# A nanobody and its interface with TsaE

The starting design is a nanobody modelled with all three CDR loops against its target, the tRNA threonylcarbamoyladenosine biosynthesis protein TsaE from Aminobacterium. Structures and binding changes here come from a computational model judging predicted interfaces, not from measurement.

Target sequence: MEITTASPEETKQVGIYMSDHVYPGLSILLYGDLGAGKTMLVRGLGEGLGARGVRSPSFTLINEYNGRLPLAHVDLYRLEKGEEYDLGLSEYLDDGFVMVIEWPDRLNVLPPEDTWILFFDRVSENVRRISFEAKGEKACQKLHALYKELEESKS

Starting nanobody: QVQLVESGGGLVQAGGSLRLACIASGRTDSINWMAWFRQAPGKEREFVAAIHLQVGHTYYGESVKGRFTISRDNAKNTVYLQMNRLKPEDTAVYFCAAVSNPSGSPRSLDEYSFWGQGTQVTVSS

Predicted complex (target, then binder):
Amino acid sequence: MEITTASPEETKQVGIYMSDHVYPGLSILLYGDLGAGKTMLVRGLGEGLGARGVRSPSFTLINEYNGRLPLAHVDLYRLEKGEEYDLGLSEYLDDGFVMVIEWPDRLNVLPPEDTWILFFDRVSENVRRISFEAKGEKACQKLHALYKELEESKS
Amino acid sequence: QVQLVESGGGLVQAGGSLRLACIASGRTDSINWMAWFRQAPGKEREFVAAIHLQVGHTYYGESVKGRFTISRDNAKNTVYLQMNRLKPEDTAVYFCAAVSNPSGSPRSLDEYSFWGQGTQVTVSS
């Protein structure tokens, strides 16, 4: 599945649509360059969930939010592969968080199921391309439903 | 440390096919992307194709899209480039490249840390 957005606002809107199809224990892996639209998509997802920040003084790499579903935004930019701390990521998923992970190449092992995988590409200054993949039966089903909603929104 | 060895280059007539292979050795569990670049005499190194090793997501240069296919065999630590409908303009040294943690586009040659020595592909008219 692949979509194109013509502005940061359209990328944010994709995140808002995603908020209707995420579920407890879903991981969302965001691949892509700085400035490729990842932050705007995460902002839209949080807005769609009605997310409000929760202070997390123990972890500077993880930002927690409360909303319709609990959301953990994990930014691994500063880590090298093989330098992963025990960040407690599996515990977040077990506790029913939707987890959004930026720079997932820093992970030693990717989640095998309940995962959406997004690749962001800069096409031009304002145009982004987002490719979507899923691992796991429920993740695939929910991704398919999202795609139908995104297609309908174009008309 | 990762070592990359290309093979499969050679001379072929226009319209023909070749399959390149790149075998990775060393700390191969640390790499996330492998790519092919090419360099014709007097030109800069040009992006050809890239693949994410864990997910299988692919990118292609515009001049090869629809003619070339990148694939992986993780059990053999090998990435392949199937080159079909070859043109004289495809004549170049083809380089395999790899990276663990790109901070930018996997199409950019500046993102790649490990490089093979290259294999010559020559397409005769």
């Amino acid at each position: 599945m692949e979509i194109t957005t013509a502005s940061p606002e359209e990328t944010k809107q994709v995140g808002i649509y995603m908020s209707d199809h995420v579920y407890p224990g879903l991981s969302i892996l965001l691949y892509g360059d700085l400035g490729a639209g990842k932050t705007m998509l995460v902002r839209g997802l949080g807005e769609g969930l009605g997310a409000r920040g929760v202070r997390s003084p123990s972890f500077t790499l993880i930002n927690e939010y409360n909303g319709r579903l609990p959301l953990a935004h994990v930014d691994l930019y500063r880590l090298e592969k093989g330098e992963e701390y025990d960040l407690g990521l599996s515990e977040y998923l077990d506790d029913g968080f939707v987890m959004v992970i930026e720079w997932p190449d820093r992970l030693n092992v990717l989640p095998p199921e309940d995962t959406w995988i997004l690749f962001f590409d800069r096409v031009s200054e304002n145009v982004r391309r987002i490719s979507f993949e899923a691992k796991g039966e429920k993740a695939c089903q929910k991704l398919h439903a999202l795609y139908k909603e995104l297609e309908e929104s174009k008309s | 440390q990762v070592q990359l060895v290309e093979s499969g280059g050679g001379l072929v007539q226009a319209g023909g096919s070749l399959r390149l292979a790149c075998i990775a050795s060393g700390r191969t569990d640390s790499i996330n992307w492998m790519a092919w670049f090419r360099q014709a005499p007097g030109k800069e190194r040009e992006f050809v194709a890239a693949i994410h090793l864990q997910v299988g997501h692919t990118y292609y240069g515009e001049s090869v899209k629809g003619r070339f296919t990148i694939s992986r065999d993780n059990a053999k630590n090998t990435v392949y480039l199937q080159m079909n409908r070859l043109k004289p303009e495809d004549t170049a040294v083809y380089f395999c490249a790899a990276v663990s943690n790109p901070s930018g586009s996997p199409r950019s040659l500046d993102e790649y840390s490990f490089w093979g020595q290259g294999t010559q592909v020559t397409v005769s008219s």

Numbering is sequential along each chain, without an antibody scheme. In CDR1, Asp29 and Asn32 meet target Lys81, while Asn32 and Trp33 hydrogen-bond to the target's helical Asp105. CDR2 lies across the target's strands, with His52, Val55 and His57 covering a patch formed by Tyr31, Ile117 and Phe119. Binder Tyr59 and Arg107 engage target Asp121, and Asn101 of CDR3 rests against target Arg106.

Each step mutates the parent sequence, meaning the best design so far, and is compared with it.

## The strand face and the neighbouring helix

Q: What happens with H57L in CDR2 and S103K in CDR3?

A: Predicted binding is greatly reduced. In the parent, His57 lies against target Phe119 and hydrogen-bonds to Glu133, a bond leucine cannot make. Ser103 only grazes the target around Asp33 and Trp103. The variant has no reliable pose, so either mutation could be responsible.

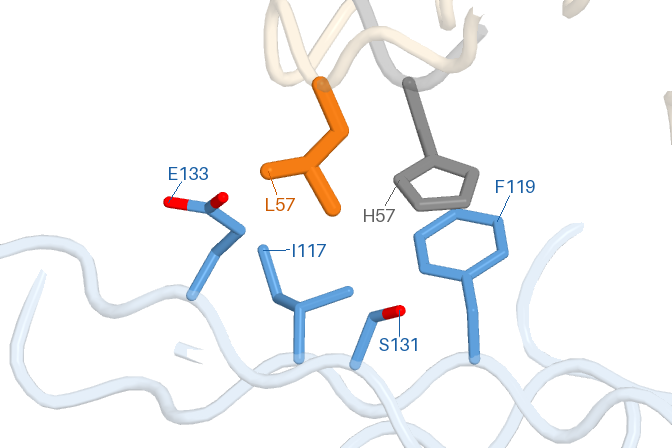
H57L, with the old side chain gray, the new one orange, and target Ile117, Phe119, Ser131 and Glu133 blue. Each close-up shows one of several predicted models, with close polar atoms joined by dashes; some don't hold up in repeat predictions, and the text doesn't count them.

Q: How does H57T fare alongside S103K?

A: Predicted affinity again decreases sharply, and the model cannot place the nanobody with confidence. Threonine is polar, but may be too short to span target Phe119 and Glu133. The long, charged Lys103, common to both steps, is equally suspect.

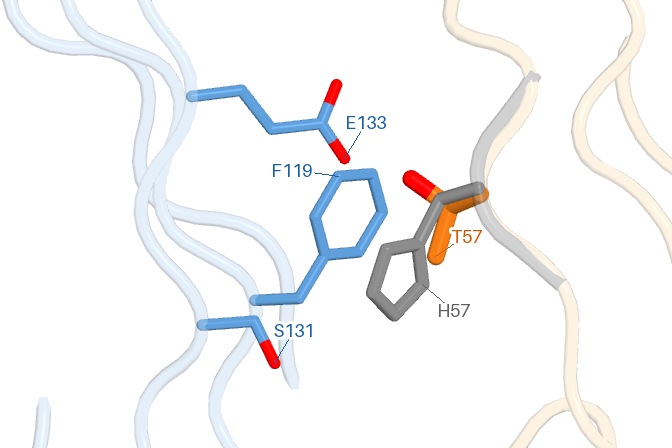
H57T overlaid on the parent's pose, near target Phe119, Ser131 and Glu133.

Q: What do N101S and R107L do in CDR3?

A: Predicted binding is improved, and both mutations enter the parent sequence. Ser101 gives up asparagine's hydrogen bond to target Glu80, but nestles against Asp105 and Arg106 and bonds to the latter. Leu107 makes no lasting contact, so a salt bridge to target Asp121 disappears, along with a like-charge approach to target Arg129. A closer fit at the helix or relief of repulsion could explain the gain.

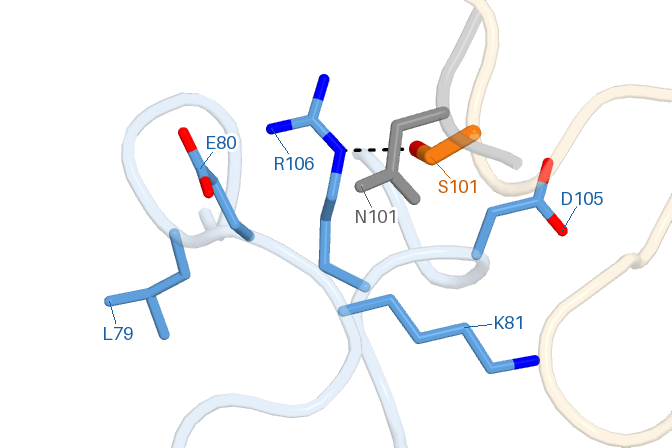
N101S among target Glu80, Lys81, Asp105 and Arg106.

Q: What follows from S30T in CDR1 with S101G in CDR3?

A: Predicted binding is essentially unchanged, so the parent stays. Position 30 loses a faint contact with target Lys81. Gly101 cannot keep serine's bond to target Arg106, and binder Asn32 and Trp33 lose bonds to Asp105. New contacts may compensate: His52 with target Phe119, Val55 with Tyr31, and Pro102 with Trp103.

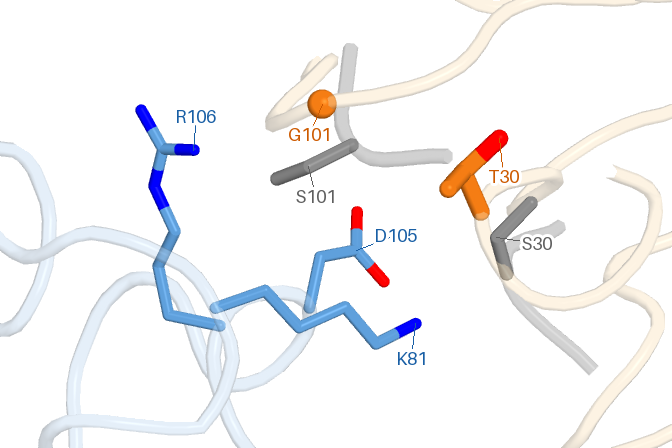
S101G and S30T with target Lys81, Asp105 and Arg106.

## Around target Asp121, Asp105 and Ile117

Q: How does the design respond to D29E in CDR1 and Y59R in CDR2?

A: The predicted effect is strongly negative, with no dependable pose. Asp29 is by now marginal to the interface, whereas Tyr59 both leans on target Asp121 and hydrogen-bonds to it. Arginine could pair with that acid in principle, but may not replace the ring's fit. The two mutations are not separated.

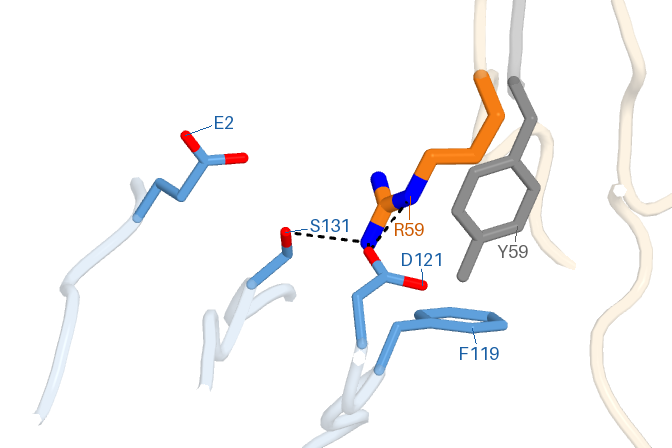
Y59R beside target Phe119, Asp121 and Ser131.

Q: What about H52F in CDR2 with S103G in CDR3?

A: Predicted affinity decreases steeply. His52 rests against target Tyr31 and hydrogen-bonds to Asp105, and phenylalanine offers a ring without the polar nitrogens. Glycine also removes a lightly contacting serine and may loosen CDR3. No convincing complex emerges to distinguish these effects.

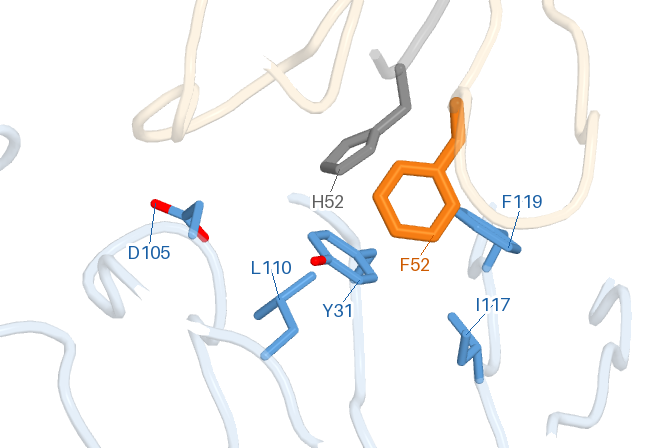
H52F near target Tyr31, Asp105 and Phe119.

Q: What does V55W do in CDR2?

A: Predicted binding is much reduced, and the mutation is set aside. Valine sits against target Ile117 and Phe119. Tryptophan is a chemically reasonable partner for them but far larger, and without a trustworthy pose the contacts cannot explain the loss.

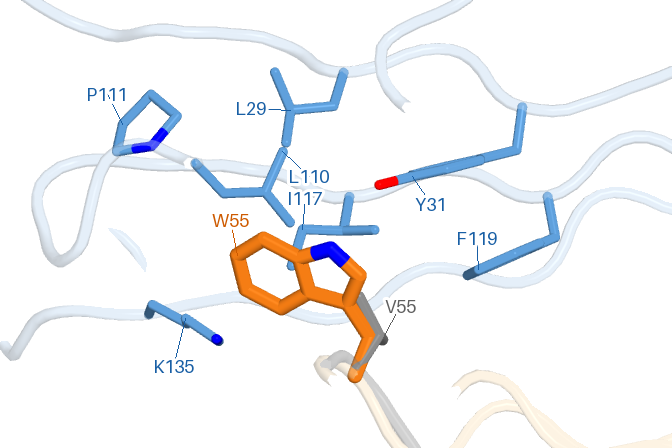
V55W overlaid on the parent's pose, among target Leu29, Tyr31, Leu110, Ile117 and Phe119.

## Target Arg106 and the Tyr31–Phe119 patch

Q: What comes of S103N in CDR3?

A: Predicted affinity increases, and Asn103 joins the parent sequence. Serine only brushes target Asp33, Trp103 and Arg106, whereas asparagine hydrogen-bonds to Arg106. Its longer, uncharged amide probably supplies an acceptor within reach of the arginine.

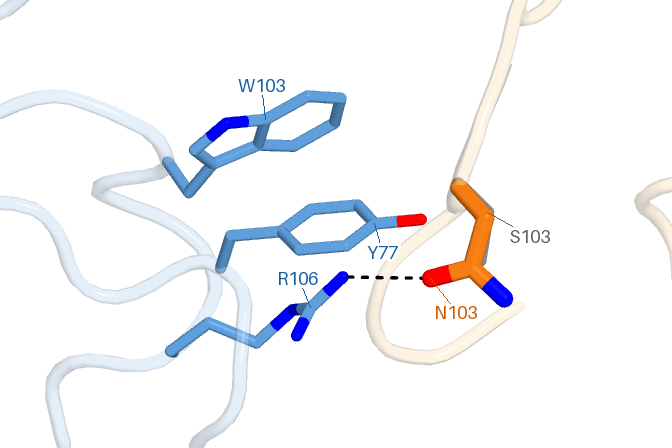
S103N beside target Tyr77, Trp103 and Arg106.

Q: How does H52F behave on its own?

A: The predicted effect is heavily negative. Phe52 keeps the contact with target Tyr31 and adds Phe119, but the hydrogen bond to Asp105 is gone. Binder Asn32 and Trp33 lose their bonds to that residue too. Gains elsewhere, including a bond from Ser101 to the Asp105 backbone, do not compensate. A nonpolar ring seems poorly suited beside this acid.

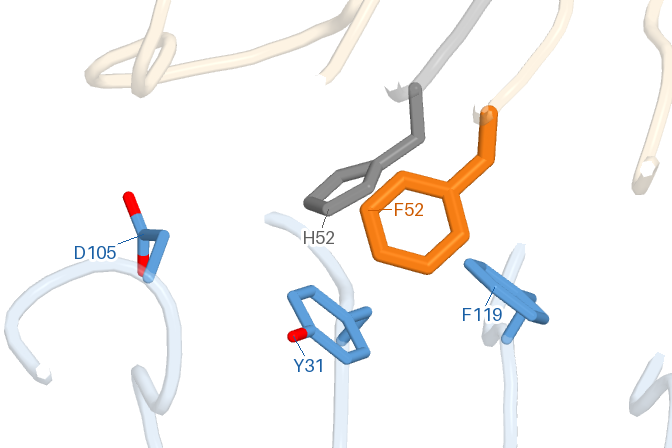
H52F with target Tyr31, Asp105 and Phe119.

Q: What is the result of H57Y in CDR2 with S100W in CDR3?

A: Predicted binding is severely reduced, leaving the pose uncertain. His57 lies against target Phe119 in this parent, and Ser100 skims Lys81 and Asp105. Both replacements are bulkier, so crowding at either site is plausible.

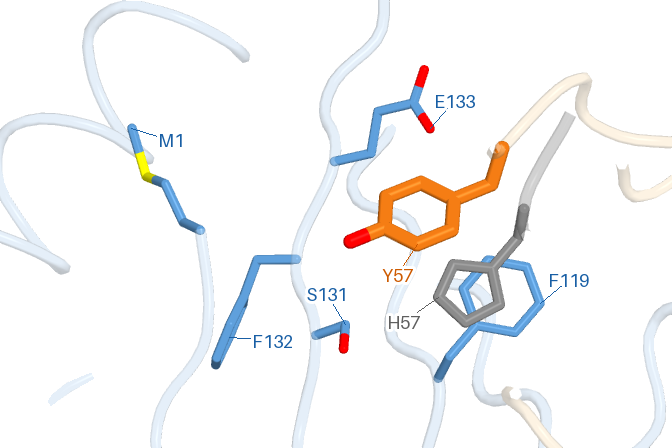
H57Y near target Phe119, Ser131 and Glu133.

Q: What does V55W do in the parent carrying Asn103?

A: Predicted binding is about the same, and the parent is retained. Tryptophan extends valine's contacts with target Ile117 and Phe119 to Leu29, Tyr31, Leu110 and Lys135, and hydrogen-bonds to Tyr31. Binder His52 also reaches Phe119. The ring evidently can fit, although the contacts explain neither the lack of gain nor the contrast with its earlier test.

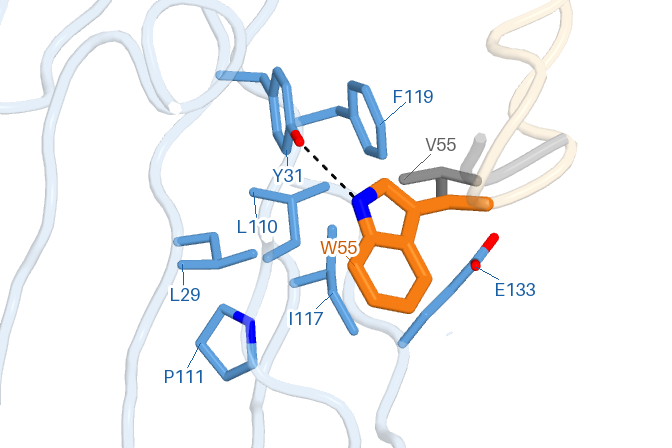
V55W among target Leu29, Tyr31, Leu110, Ile117 and Phe119.

Q: What happens when V55A and H57V are combined in CDR2?

A: Predicted affinity decreases drastically, and no reliable placement is found. Both original residues touch target Phe119, and Val55 also meets Ile117. Shrinking them together may leave this hydrophobic surface poorly covered.

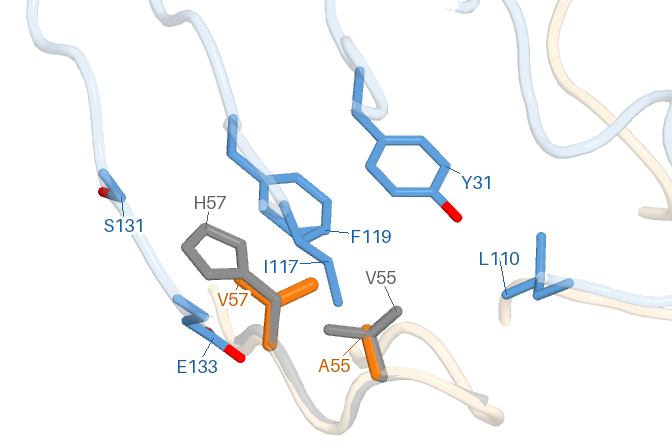
V55A and H57V overlaid on the parent's pose, with target Ile117, Phe119 and Glu133.

## The CDR3 loop and the CDR2 tip

Q: How does P102F in CDR3 turn out?

A: The predicted effect is large and negative. Proline lightly touches target Trp103, Asp105 and Arg106, while phenylalanine keeps only the faint Trp103 contact. Binder Ser101 also stops resting against Arg106. These changes seem small for such a loss, so proline's restraint of the loop may matter.

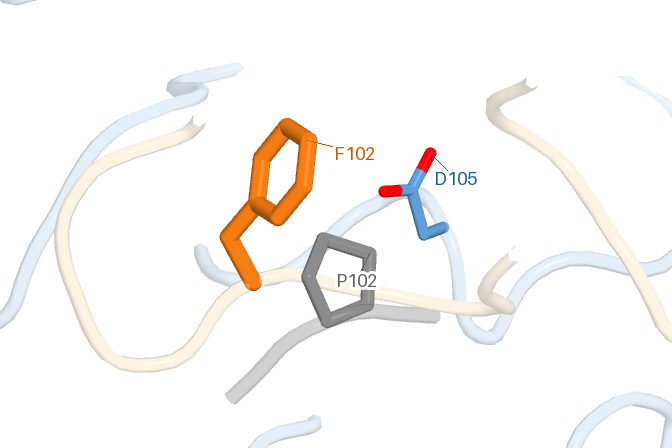
P102F beside target Asp105.

Q: What do H52Y and Q54F do in CDR2?

A: Predicted binding is reduced by a wide margin, without a credible pose. Tyrosine can hydrogen-bond, but its hydroxyl may be misplaced for the bond His52 makes to target Asp105. Gln54 only grazes target Leu110, and the effect of a ring there cannot be isolated.

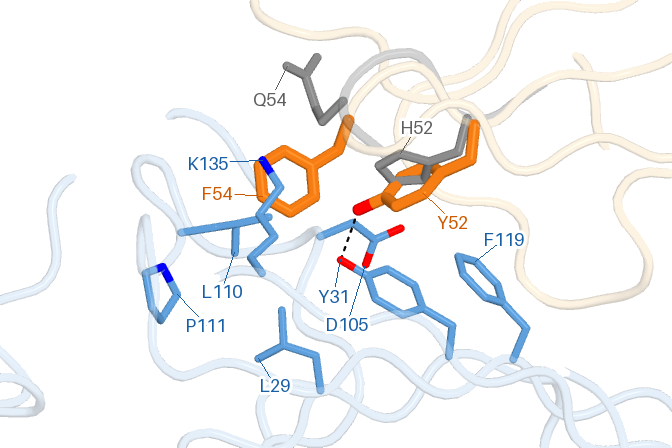
H52Y and Q54F with target Tyr31, Asp105, Leu110 and Phe119.

Q: What is the effect of G104T in CDR3?

A: Predicted affinity decreases. Both residues make only slight contact with target Asp33, so the contacts offer no explanation. Branched threonine may resist a backbone shape that glycine adopts easily.

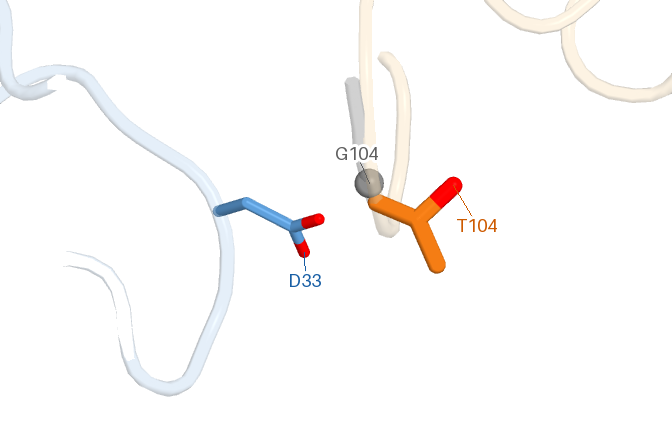
G104T beside target Asp33.

Q: What does S101G do alone?

A: Predicted binding is effectively unchanged, and serine stays. Glycine loses the close fit against target Asp105 and Arg106 and the hydrogen bond to Arg106, retaining a light touch on Asp105. Serine's side chain therefore appears dispensable, with small size perhaps mattering more.

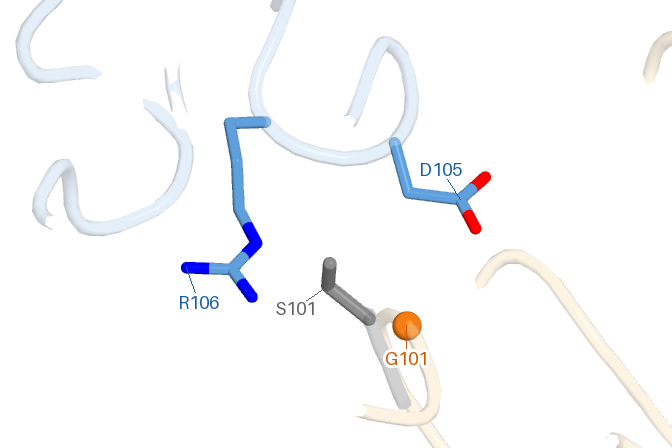
S101G near target Asp105 and Arg106.

Q: How does V55W in CDR2 fare with S105T in CDR3?

A: Predicted binding is improved, and both mutations are carried forward. Trp55 again spreads across the hydrophobic patch and bonds to target Tyr31. Where Ser105 only skims target Asp33, Thr105 hydrogen-bonds to it through both backbone and side chain. Binder Ser101 trades its Arg106 bond for one to the target's Asp105 backbone. Because V55W alone is neutral in this parent, S105T appears to make the difference, though it may depend on the tryptophan.

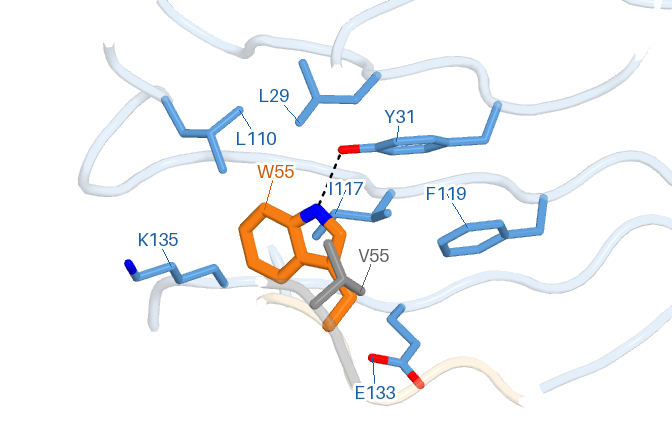
V55W among target Leu29, Tyr31, Leu110, Ile117, Phe119 and Lys135.

Q: What follows from H57F in CDR2 and P102G in CDR3?

A: The predicted effect is strongly negative, and the pose is unresolved. His57 contacts target Phe119, and Pro102 now rests against target Asp105. Phenylalanine removes polarity near target Glu133, while glycine frees a constrained backbone. Either could be costly.

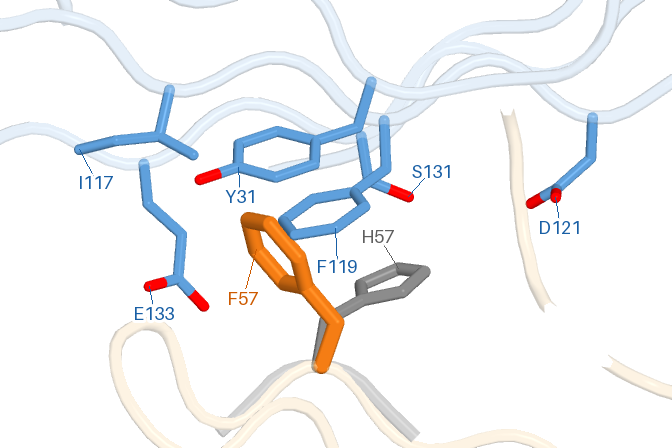
H57F overlaid on the parent's pose, near target Phe119, Ser131 and Glu133.

## The whole interface

The best design carries V55W, N101S, S103N, S105T and R107L. Its predicted binding is greatly improved over the start, and its interface is modelled with confidence.

Final nanobody: QVQLVESGGGLVQAGGSLRLACIASGRTDSINWMAWFRQAPGKEREFVAAIHLQWGHTYYGESVKGRFTISRDNAKNTVYLQMNRLKPEDTAVYFCAAVSSPNGTPLSLDEYSFWGQGTQVTVSS

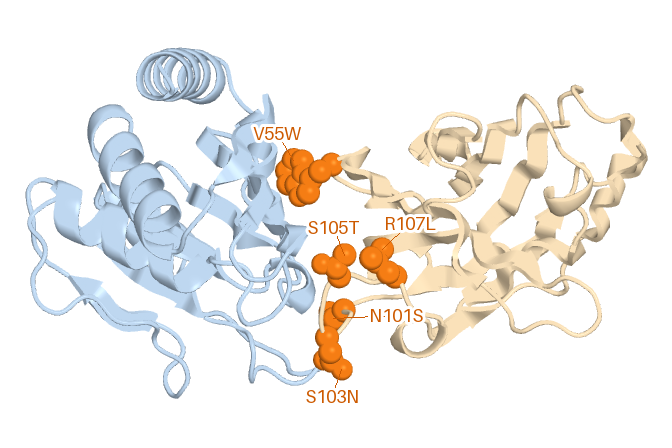
The final complex, with the target pale blue, the binder pale orange, and side chains that differ from the start as orange spheres.

The predictions favor ring-bearing side chains over the target's Tyr31–Phe119 patch, combined with polar partners for its acids. Binder Trp33 and His52 do both jobs, touching Phe119 and bonding to target Asp105, with support from Asn32. Trp55 covers the patch broadly, but features in a predicted gain only alongside Thr105. His57 against target Phe119 and Tyr59 at target Asp121 look worth keeping, though neither is mutated alone.

In CDR3, the predictions favor modest, uncharged side chains: a small residue at 101, Asn103 facing target Arg106, and Thr105 facing target Asp33. The starting salt bridge from Arg107 appears unnecessary. They disfavor phenylalanine in place of His52 or Pro102 and threonine in place of Gly104, suggesting that a binder should preserve both the polar contacts around target Asp105 and the shape of the CDR3 loop.